The target is an HTH-domain transcriptional regulator from Natranaeroarchaeum.

Target sequence: MSQVGHHAPLPEGITSPRAKLVYLHIAVSGGASVQELEQTLRMSKLALFGVLDSLESAGFISQVDHRYTCKT

Starting antibody Fv, numbered sequentially along each chain: VH: EVQLVESGGDLVKPGGSLKLSCAASGFTFSSYYMSWVRQTPDKRLEWVATINQDGSSKYYPDTVKGRFTISRDNAKNTLYLQMSSLKSEDTAMYYCTRIATKKYIGPGAMDYWGQGTSVTVSS VL: NIMMTQSPSSLAVSAGEKVTMNCKSSQSLYDDNIGRNQLAWYQQKPGQSPKLLIYWASTRYSGVPDRFTGSGSGTDFTLTISSVQTEDLAVYYCHQRLSINDETFGGGTKLEIK

Predicted complex (target, then binder):
Amino acid sequence: MSQVGHHAPLPEGITSPRAKLVYLHIAVSGGASVQELEQTLRMSKLALFGVLDSLESAGFISQVDHRYTCKT
Amino acid sequence: EVQLVESGGDLVKPGGSLKLSCAASGFTFSSYYMSWVRQTPDKRLEWVATINQDGSSKYYPDTVKGRFTISRDNAKNTLYLQMSSLKSEDTAMYYCTRIATKKYIGPGAMDYWGQGTSVTVSS
Amino acid sequence: NIMMTQSPSSLAVSAGEKVTMNCKSSQSLYDDNIGRNQLAWYQQKPGQSPKLLIYWASTRYSGVPDRFTGSGSGTDFTLTISSVQTEDLAVYYCHQRLSINDETFGGGTKLEIK
Repeated sequence: MSQVGHHAPLPEGITSPRAKLVYLHIAVSGGASVQELEQTLRMSKLALFGVLDSLESAGFISQVDHRYTCKT
Repeated sequence: EVQLVESGGDLVKPGGSLKLSCAASGFTFSSYYMSWVRQTPDKRLEWVATINQDGSSKYYPDTVKGRFTISRDNAKNTLYLQMSSLKSEDTAMYYCTRIATKKYIGPGAMDYWGQGTSVTVSS
Repeated sequence: NIMMTQSPSSLAVSAGEKVTMNCKSSQSLYDDNIGRNQLAWYQQKPGQSPKLLIYWASTRYSGVPDRFTGSGSGTDFTLTISSVQTEDLAVYYCHQRLSINDETFGGGTKLEIK
């Protein structure tokens, strides 16, 4: 297992464990759909949409054609 | 220095159409979400539209959904608002705004506003 | 939609005085995922466009004087100017962006300087 994901920095202002996990997964994978996030993280779509809406509204991720990517 | 310059505001009749433009300079335009916010004659502010970096996601309140379309041309550093089926309630000063994306701020707040362009919808 | 109510609608004070103005939302603006209230304050001086003062309820935007303090949480928020200057003559707006699909502004508080 590569250690690269554990060394990737999280931006300031992502505080909940679930939001950190979603953000980090998107960053490491280079982008993810809701379906990919649901399957990989085992979160319901309702919970996932809430986290994604928060991260997008706060400017940490963006959405392109149903895929989320990290803003840098 | 960051600049946002709106244009295209005019006097139009109800039911008419109008396209607003916002010329952006002084920053990497394609890296930012952008918004339109309007200020009605009674000085109330109302969010009108938001667009992501490449224009693939667009967000609107119900008051304009289906009538207004936000778009952008990143090659020209220009934001647009196409308005149709205009109503008297759409009379306002229309501002182009930039959504803060800095890693340390990260808040989605509107950190720069243009000077506005005036739209009047009247018989 | 989240309704935002500001009070008072206007007030007038002398330079050097402390001013408090309020913003109330119809539902909580606290976002568990970022541990912050998604509430911003904007200042609009006469003849000018709004400019950002405060975000996340209490964080000053870059370059904003420390006499401006945002406070509150949940549904009740306050903007305080500890010693009002003549250049603070403006209308002040609160703004919520809890969801990227729903943004609303308060009706504004007009501050006049004697």

All structures and binding outcomes here are computed predictions, not measurements.

## Step 1: VL S99F

Q: Suppose we introduce VL S99F. What happens to binding?

A: Predicted binding decreases. VL S99, in CDR-L3, hydrogen-bonds to target D53, which a phenyl ring cannot do. That may explain the drop, but the variant cannot be placed reliably, so its contacts are unknown.

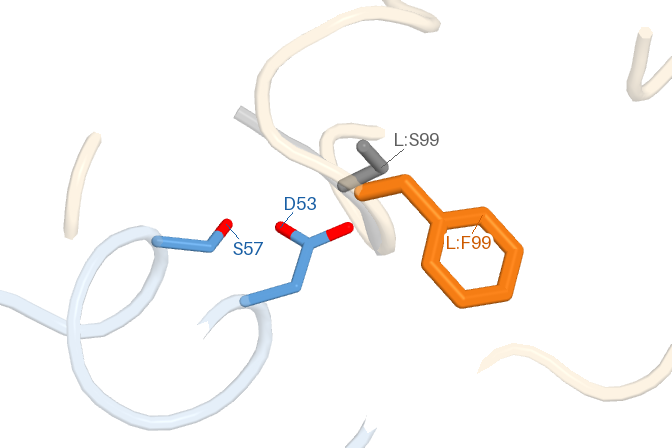
VL S99F with target D53 and S57; close-ups show the old side chain in gray, the new in orange and target residues in blue. Each close-up shows one of several predicted models, with close polar atoms joined by dashes; only those that persist from model to model count as bonds in the text.

## Step 2: VH Y33F

Q: What does VH Y33F do to the interaction with the target?

A: It loosens the modelled interaction. VH Y33, in CDR-H1, rests against target E56 and S62 and hydrogen-bonds to E56 and the Q63 backbone. Phenylalanine lacks the hydroxyl, suggesting that a hydrogen-bonding group matters here, though the variant's pose is uncertain.

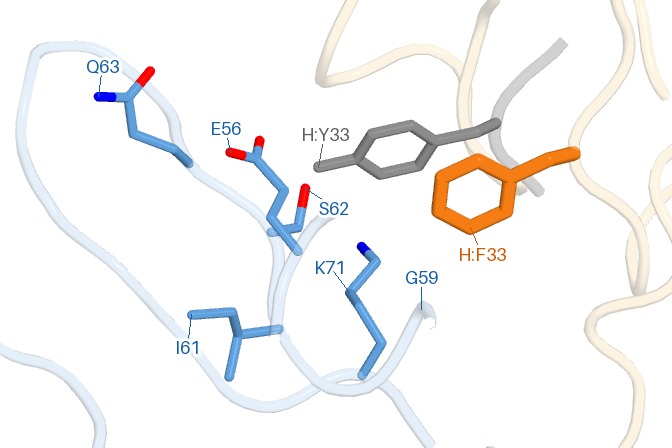
VH Y33F with target E56, S62 and Q63.

## Step 3: VL L98I/I100F

Q: What does VL L98I/I100F do to the strength of the complex?

A: Nothing notable is predicted. In CDR-L3, VL 98 still just grazes target S57, and phenylalanine covers target E56 and S57 as isoleucine did. Hydrogen bonds from VL 99 and 100 to target D53 disappear, as does a VL R97 bond to target S57. The starting design stays.

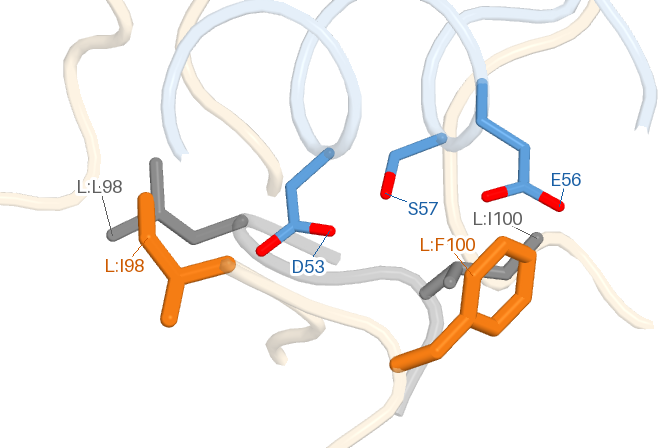
VL L98I/I100F with target D53, E56 and S57.

## Step 4: VL D31S

Q: Tighter or looser binding after VL D31S?

A: Neither, by the prediction. VL D31, in CDR-L1, hydrogen-bonds to target S54, while the shorter serine only brushes it. That bond seems dispensable, but the swap is not kept.

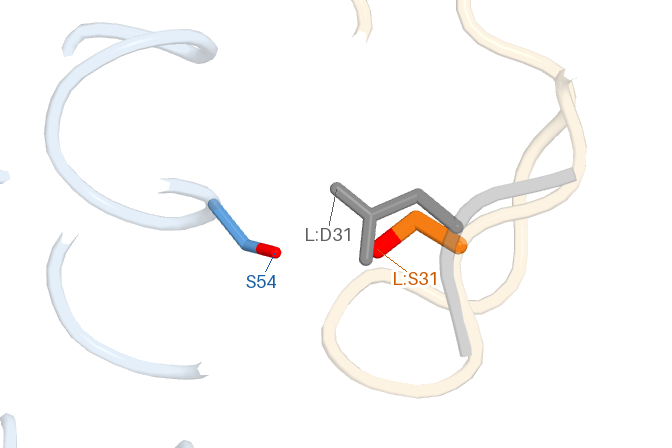
VL D31S with target S54.

## Step 5: VH S56V

Q: Will the target be bound less tightly after VH S56V?

A: No, about as tightly in the model. The CDR-H2 serine lies against target V64, while valine only skims target D65. The extra hydrophobic bulk apparently finds little to cover, and serine stays.

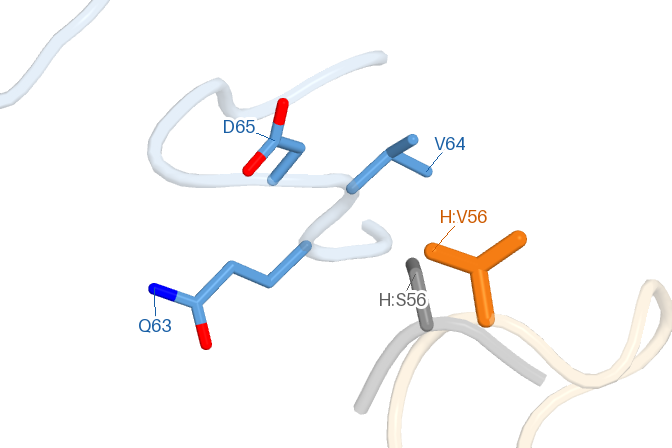
VH S56V with target Q63, V64 and D65.

## Step 6: VL I34G

Q: Does VL I34G retain less affinity than the best design so far?

A: Yes, it is predicted to retain less. VL I34, in CDR-L1, nestles against target A58 and F60. Glycine probably leaves this hydrophobic patch uncovered and makes the loop floppier, although no dependable pose emerges to confirm it.

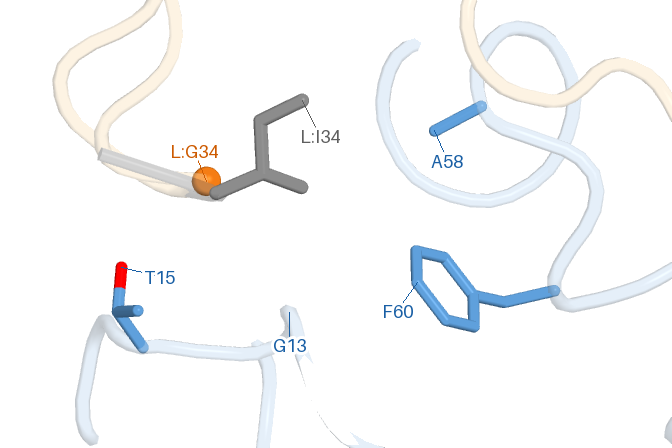
VL I34G, laid onto the earlier design's pose, with target T15, A58 and F60.

## Step 7: VH Y33R

Q: If we introduce VH Y33R, what happens to binding?

A: Predicted binding increases, and the swap is kept. Arginine trades tyrosine's contacts for hydrogen bonds to the backbone of target E56 and S57. Its long, positive side chain plausibly suits the carbonyls near this helix's end, and it donates hydrogen bonds as tyrosine does and phenylalanine cannot. The gain comes despite VH N52, VH Q53 and VL N33 losing bonds to target Q63, S62 and S54, respectively.

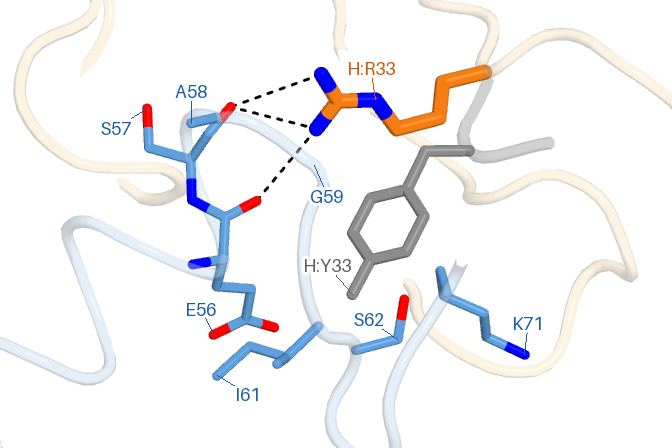
VH Y33R with target E56, S57 and S62.

## Step 8: VH Y104H

Q: What does VH Y104H do to the interaction?

A: Nothing notable; the predicted interaction holds. The CDR-H3 tyrosine leans on T72, the target's last residue, while histidine makes no lasting contact. This peripheral packing appears to matter little, and the swap is dropped.

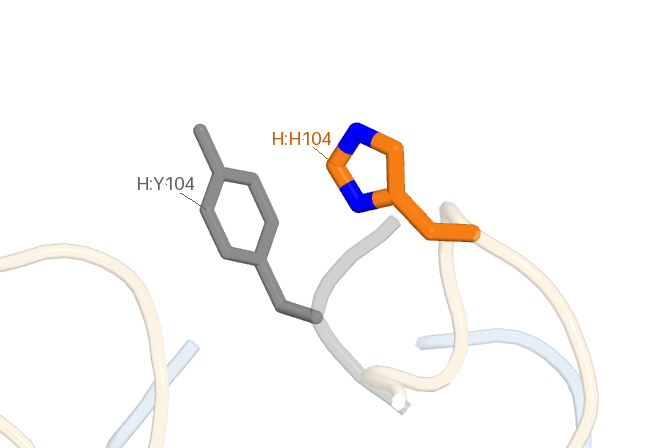
VH Y104H, with the old binder laid onto the new pose and no target residue close enough to draw.

## Step 9: VH S56H/Y104Q

Q: How does VH S56H/Y104Q affect the strength of the complex?

A: Its computed strength hardly changes. Histidine gives up serine's faint contacts with target Q63, V64 and K71. Glutamine replaces the packing against target T72 with light touches on A58, F60, K71 and T72, and VL I34 slips off target F60. Both swapped positions seem tolerant, but neither swap is kept.

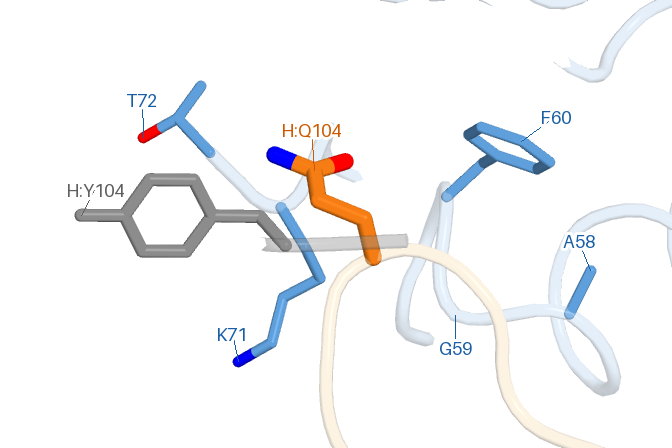
VH Y104Q with target A58, F60, K71 and T72.

## Step 10: VH G106A

Q: Tighter or looser after VH G106A?

A: Much tighter, the prediction says, and the swap is carried forward. The CDR-H3 glycine grazes target A58 and alanine has no stable contact, so direct packing does not explain it. Alanine restricts the backbone and may favor a better loop shape.

The pose shifts: VH D54 bonds to the target D65 backbone, the VH T101 backbone bonds to target K71, and VH K103 meets target G59. VH R33 and VH S57 lose their bonds to the target backbone.

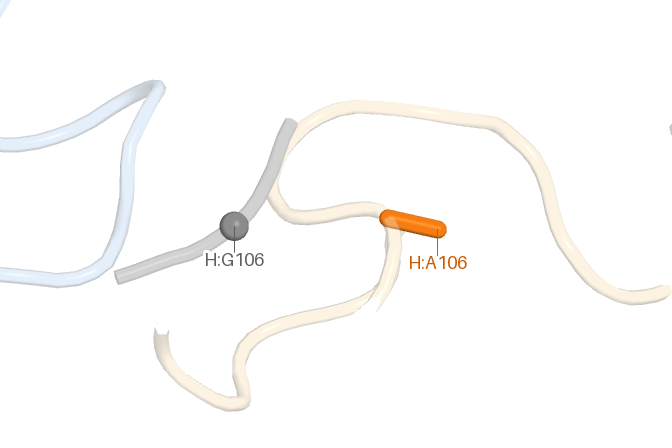
VH G106A, with the old binder laid onto the new pose and no target residue within drawing range.

## Step 11: VH Y59R and VL N33D

Q: Is the target held less tightly after VH Y59R with VL N33D?

A: No, about equally tightly in the model. VH 59, in CDR-H2, loses a marginal contact with target Q63. In CDR-L1, aspartate preserves asparagine's bonds to target T15 and S16 and its packing against A19, V51 and S54. It exchanges the hydrogen bond to target S54 for a salt bridge with target R18, while VL I100 loses its bond to target D53. These changes may cancel, and the pair is dropped.

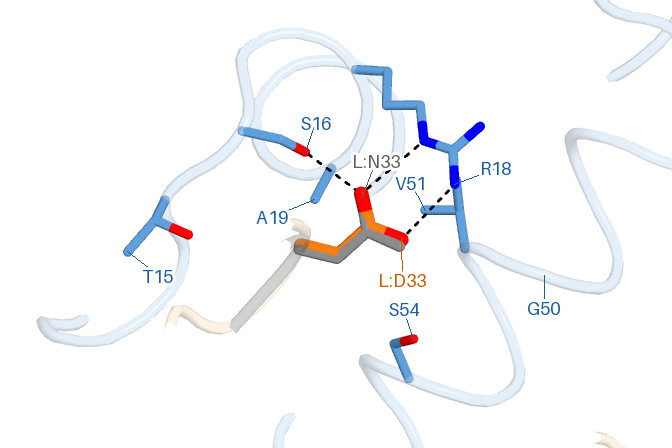
VL N33D with target T15, S16, R18, A19 and S54.

## Step 12: VH R33Y and VL Q38L

Q: Does VH R33Y with VL Q38L retain less affinity than the best design so far?

A: Yes, far less is predicted. Where arginine only lay against target E56, tyrosine recovers its original contacts with E56, S62 and Q63. In CDR-L1, leucine loses glutamine's hydrogen bond to target S57 and merely brushes A58. Some bonds return elsewhere, but CDR-H3 loses contacts with target E12, G59 and K71. Either swap could be responsible.

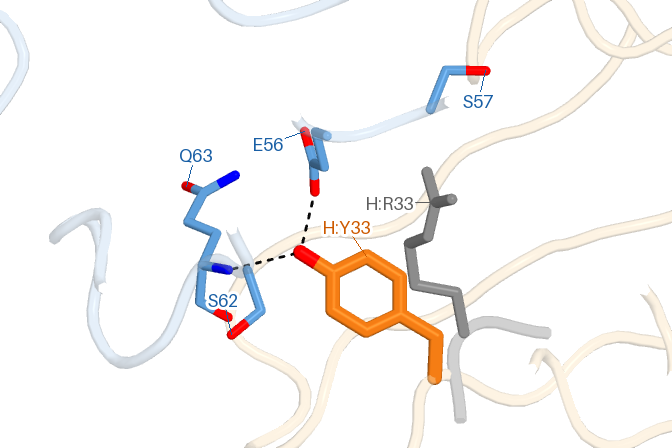
VH R33Y with target E56, S57, S62 and Q63.

## Step 13: VH P107T and VL D32E

Q: Suppose we introduce VH P107T with VL D32E. What happens to binding?

A: Predicted binding increases, and both swaps are kept. Threonine gives up the CDR-H3 proline's packing against target A58. In CDR-L1, glutamate keeps the backbone bond to target T15 but loses the one to S16.

These local losses do not explain the gain, but a shift in pose may. VH R33 again bonds to the backbone of target E56 and S57, and VH D54 forms a salt bridge with target K71, while the contacts gained in step 10 disappear. Neither swap can be credited alone.

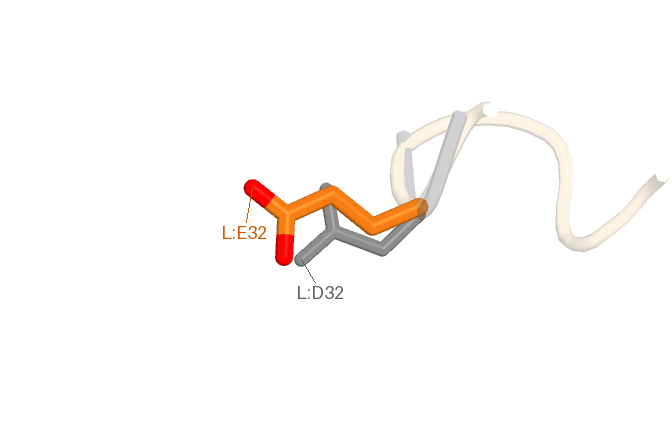
VL D32E, with no target residue near enough to draw.

## Step 14: VL I100P

Q: What does VL I100P do to the interaction?

A: It greatly loosens the predicted interaction. VL I100 lies against target S57 and bonds to it through its backbone, whereas proline sits against target D53. VL S99 and N101 lose their bonds to D53, and VH R33 its bond to S57, although VL N33 gains contacts. Proline's rigid ring and missing amide hydrogen probably disturb CDR-L3 in a way phenylalanine does not.

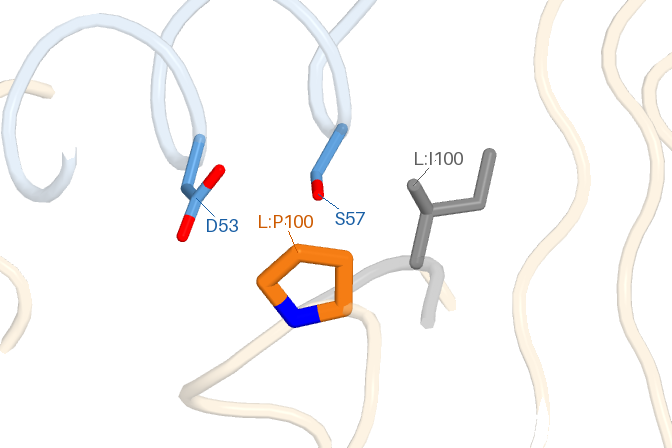
VL I100P with target D53 and S57.

## Step 15: VH S31R and VL Q38R

Q: What does VH S31R with VL Q38R do to the strength of the complex?

A: It weakens the modelled complex sharply. VH 31, in CDR-H1, has no persistent target contact before or after. VL Q38 has none in this pose either, but arginine reaches the target S54 backbone. Meanwhile, VL I34 loses target F60, VL I100 its bond to S57, and VL N101 its bond to D53. This pair alone cannot show which swap is responsible.

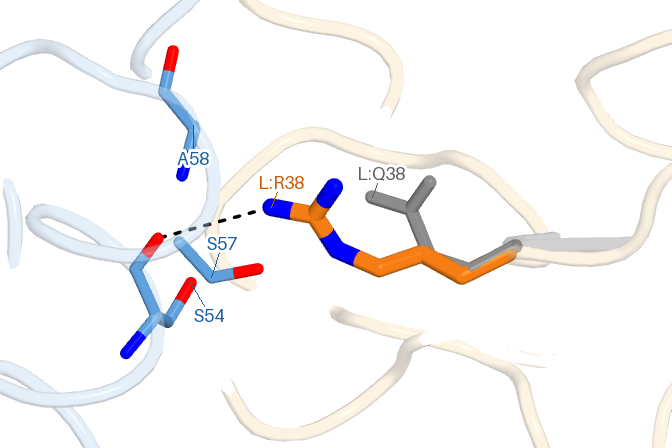
VL Q38R with target S54, S57 and A58.

## Step 16: VL Q38R

Q: Tighter or looser after VL Q38R alone?

A: Much looser in the prediction, so this swap could account for the previous step's loss. Arginine presses against target S57 and hydrogen-bonds to it, and VL R97 gains a bond there too. However, VL I34 leaves target A58 and F60, and the VL I100 backbone bond moves from target S57 to D53. The long side chain probably displaces more useful contacts.

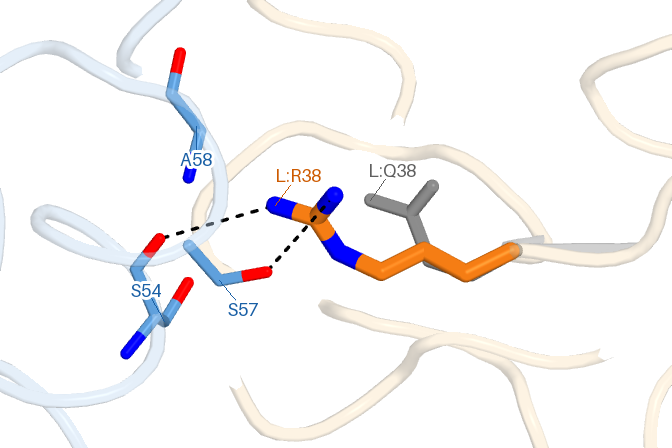
VL Q38R with target S54, S57 and A58.

## Step 17: VH K102S and VL I100P

Q: Will the target be bound less tightly after VH K102S with VL I100P?

A: Yes, far less tightly by prediction. Neither lysine nor serine at VH 102, in CDR-H3, holds a target contact. Proline again trades target S57 for D53. VH R33 and VL S99 lose their hydrogen bonds, despite gains at VH S57 and VL N33. Given step 14, proline is the likely cause.

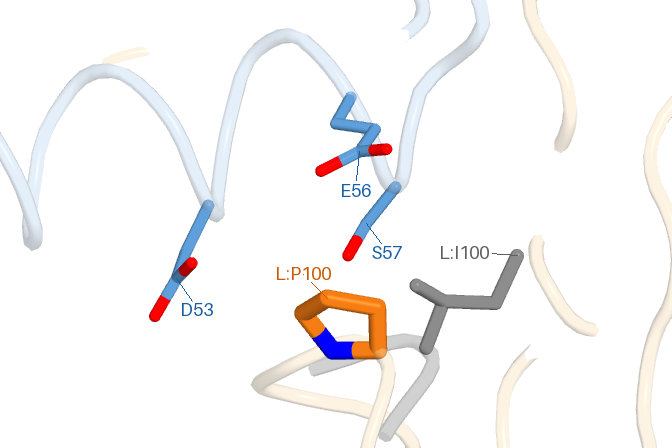
VL I100P with target D53, E56 and S57.

## What the target wants

The best design comes from step 13 and carries VH Y33R/G106A/P107T and VL D32E. It is predicted to bind far better than the start, with a confidently modelled interface.

Final sequence: VH: EVQLVESGGDLVKPGGSLKLSCAASGFTFSSYRMSWVRQTPDKRLEWVATINQDGSSKYYPDTVKGRFTISRDNAKNTLYLQMSSLKSEDTAMYYCTRIATKKYIATGAMDYWGQGTSVTVSS VL: NIMMTQSPSSLAVSAGEKVTMNCKSSQSLYDENIGRNQLAWYQQKPGQSPKLLIYWASTRYSGVPDRFTGSGSGTDFTLTISSVQTEDLAVYYCHQRLSINDETFGGGTKLEIK

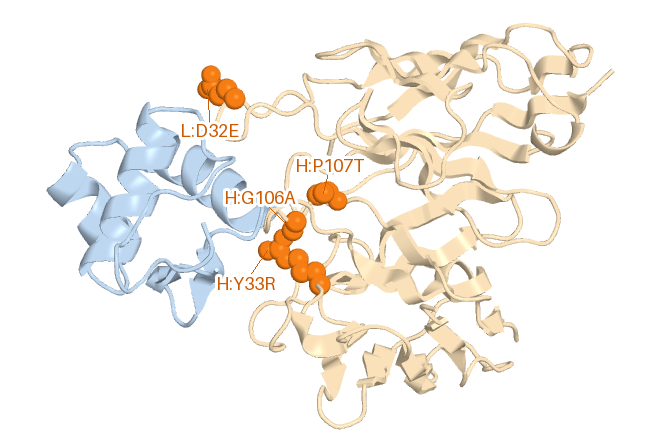
The final complex, with the target in pale blue, the binder in pale orange and side chains that differ from the start as orange spheres.

The predictions favor a binder built around the target helix spanning D53 to A58. Arginine at VH 33 bonds to the backbone of target E56 and S57, while VH Y59 engages E56 and the acidic VH D54 pairs with target K71. Small polar side chains at VL 99 and 101 meet target D53, and VL R97 and I100 hold target S57. Hydrophobic VL I34 and VH I105 cover target A58 and F60, and VL E32 and N33 anchor the target's T15–S16 loop.

Loop shape also seems to count. The predictions favor alanine over glycine at VH 106, whose backbone bonds to target A58 in the final design, and they favor VH T107 with VL E32 as a pair. VH 56, VH 104 and VL 31 tolerate the swaps tried.

The predictions argue most strongly against proline at VL 100, arginine at VL 38, and the pairing of VH Y33 with VL L38. With less structural certainty, they also disfavor phenylalanine at VH 33 or VL 99 and glycine at VL 34.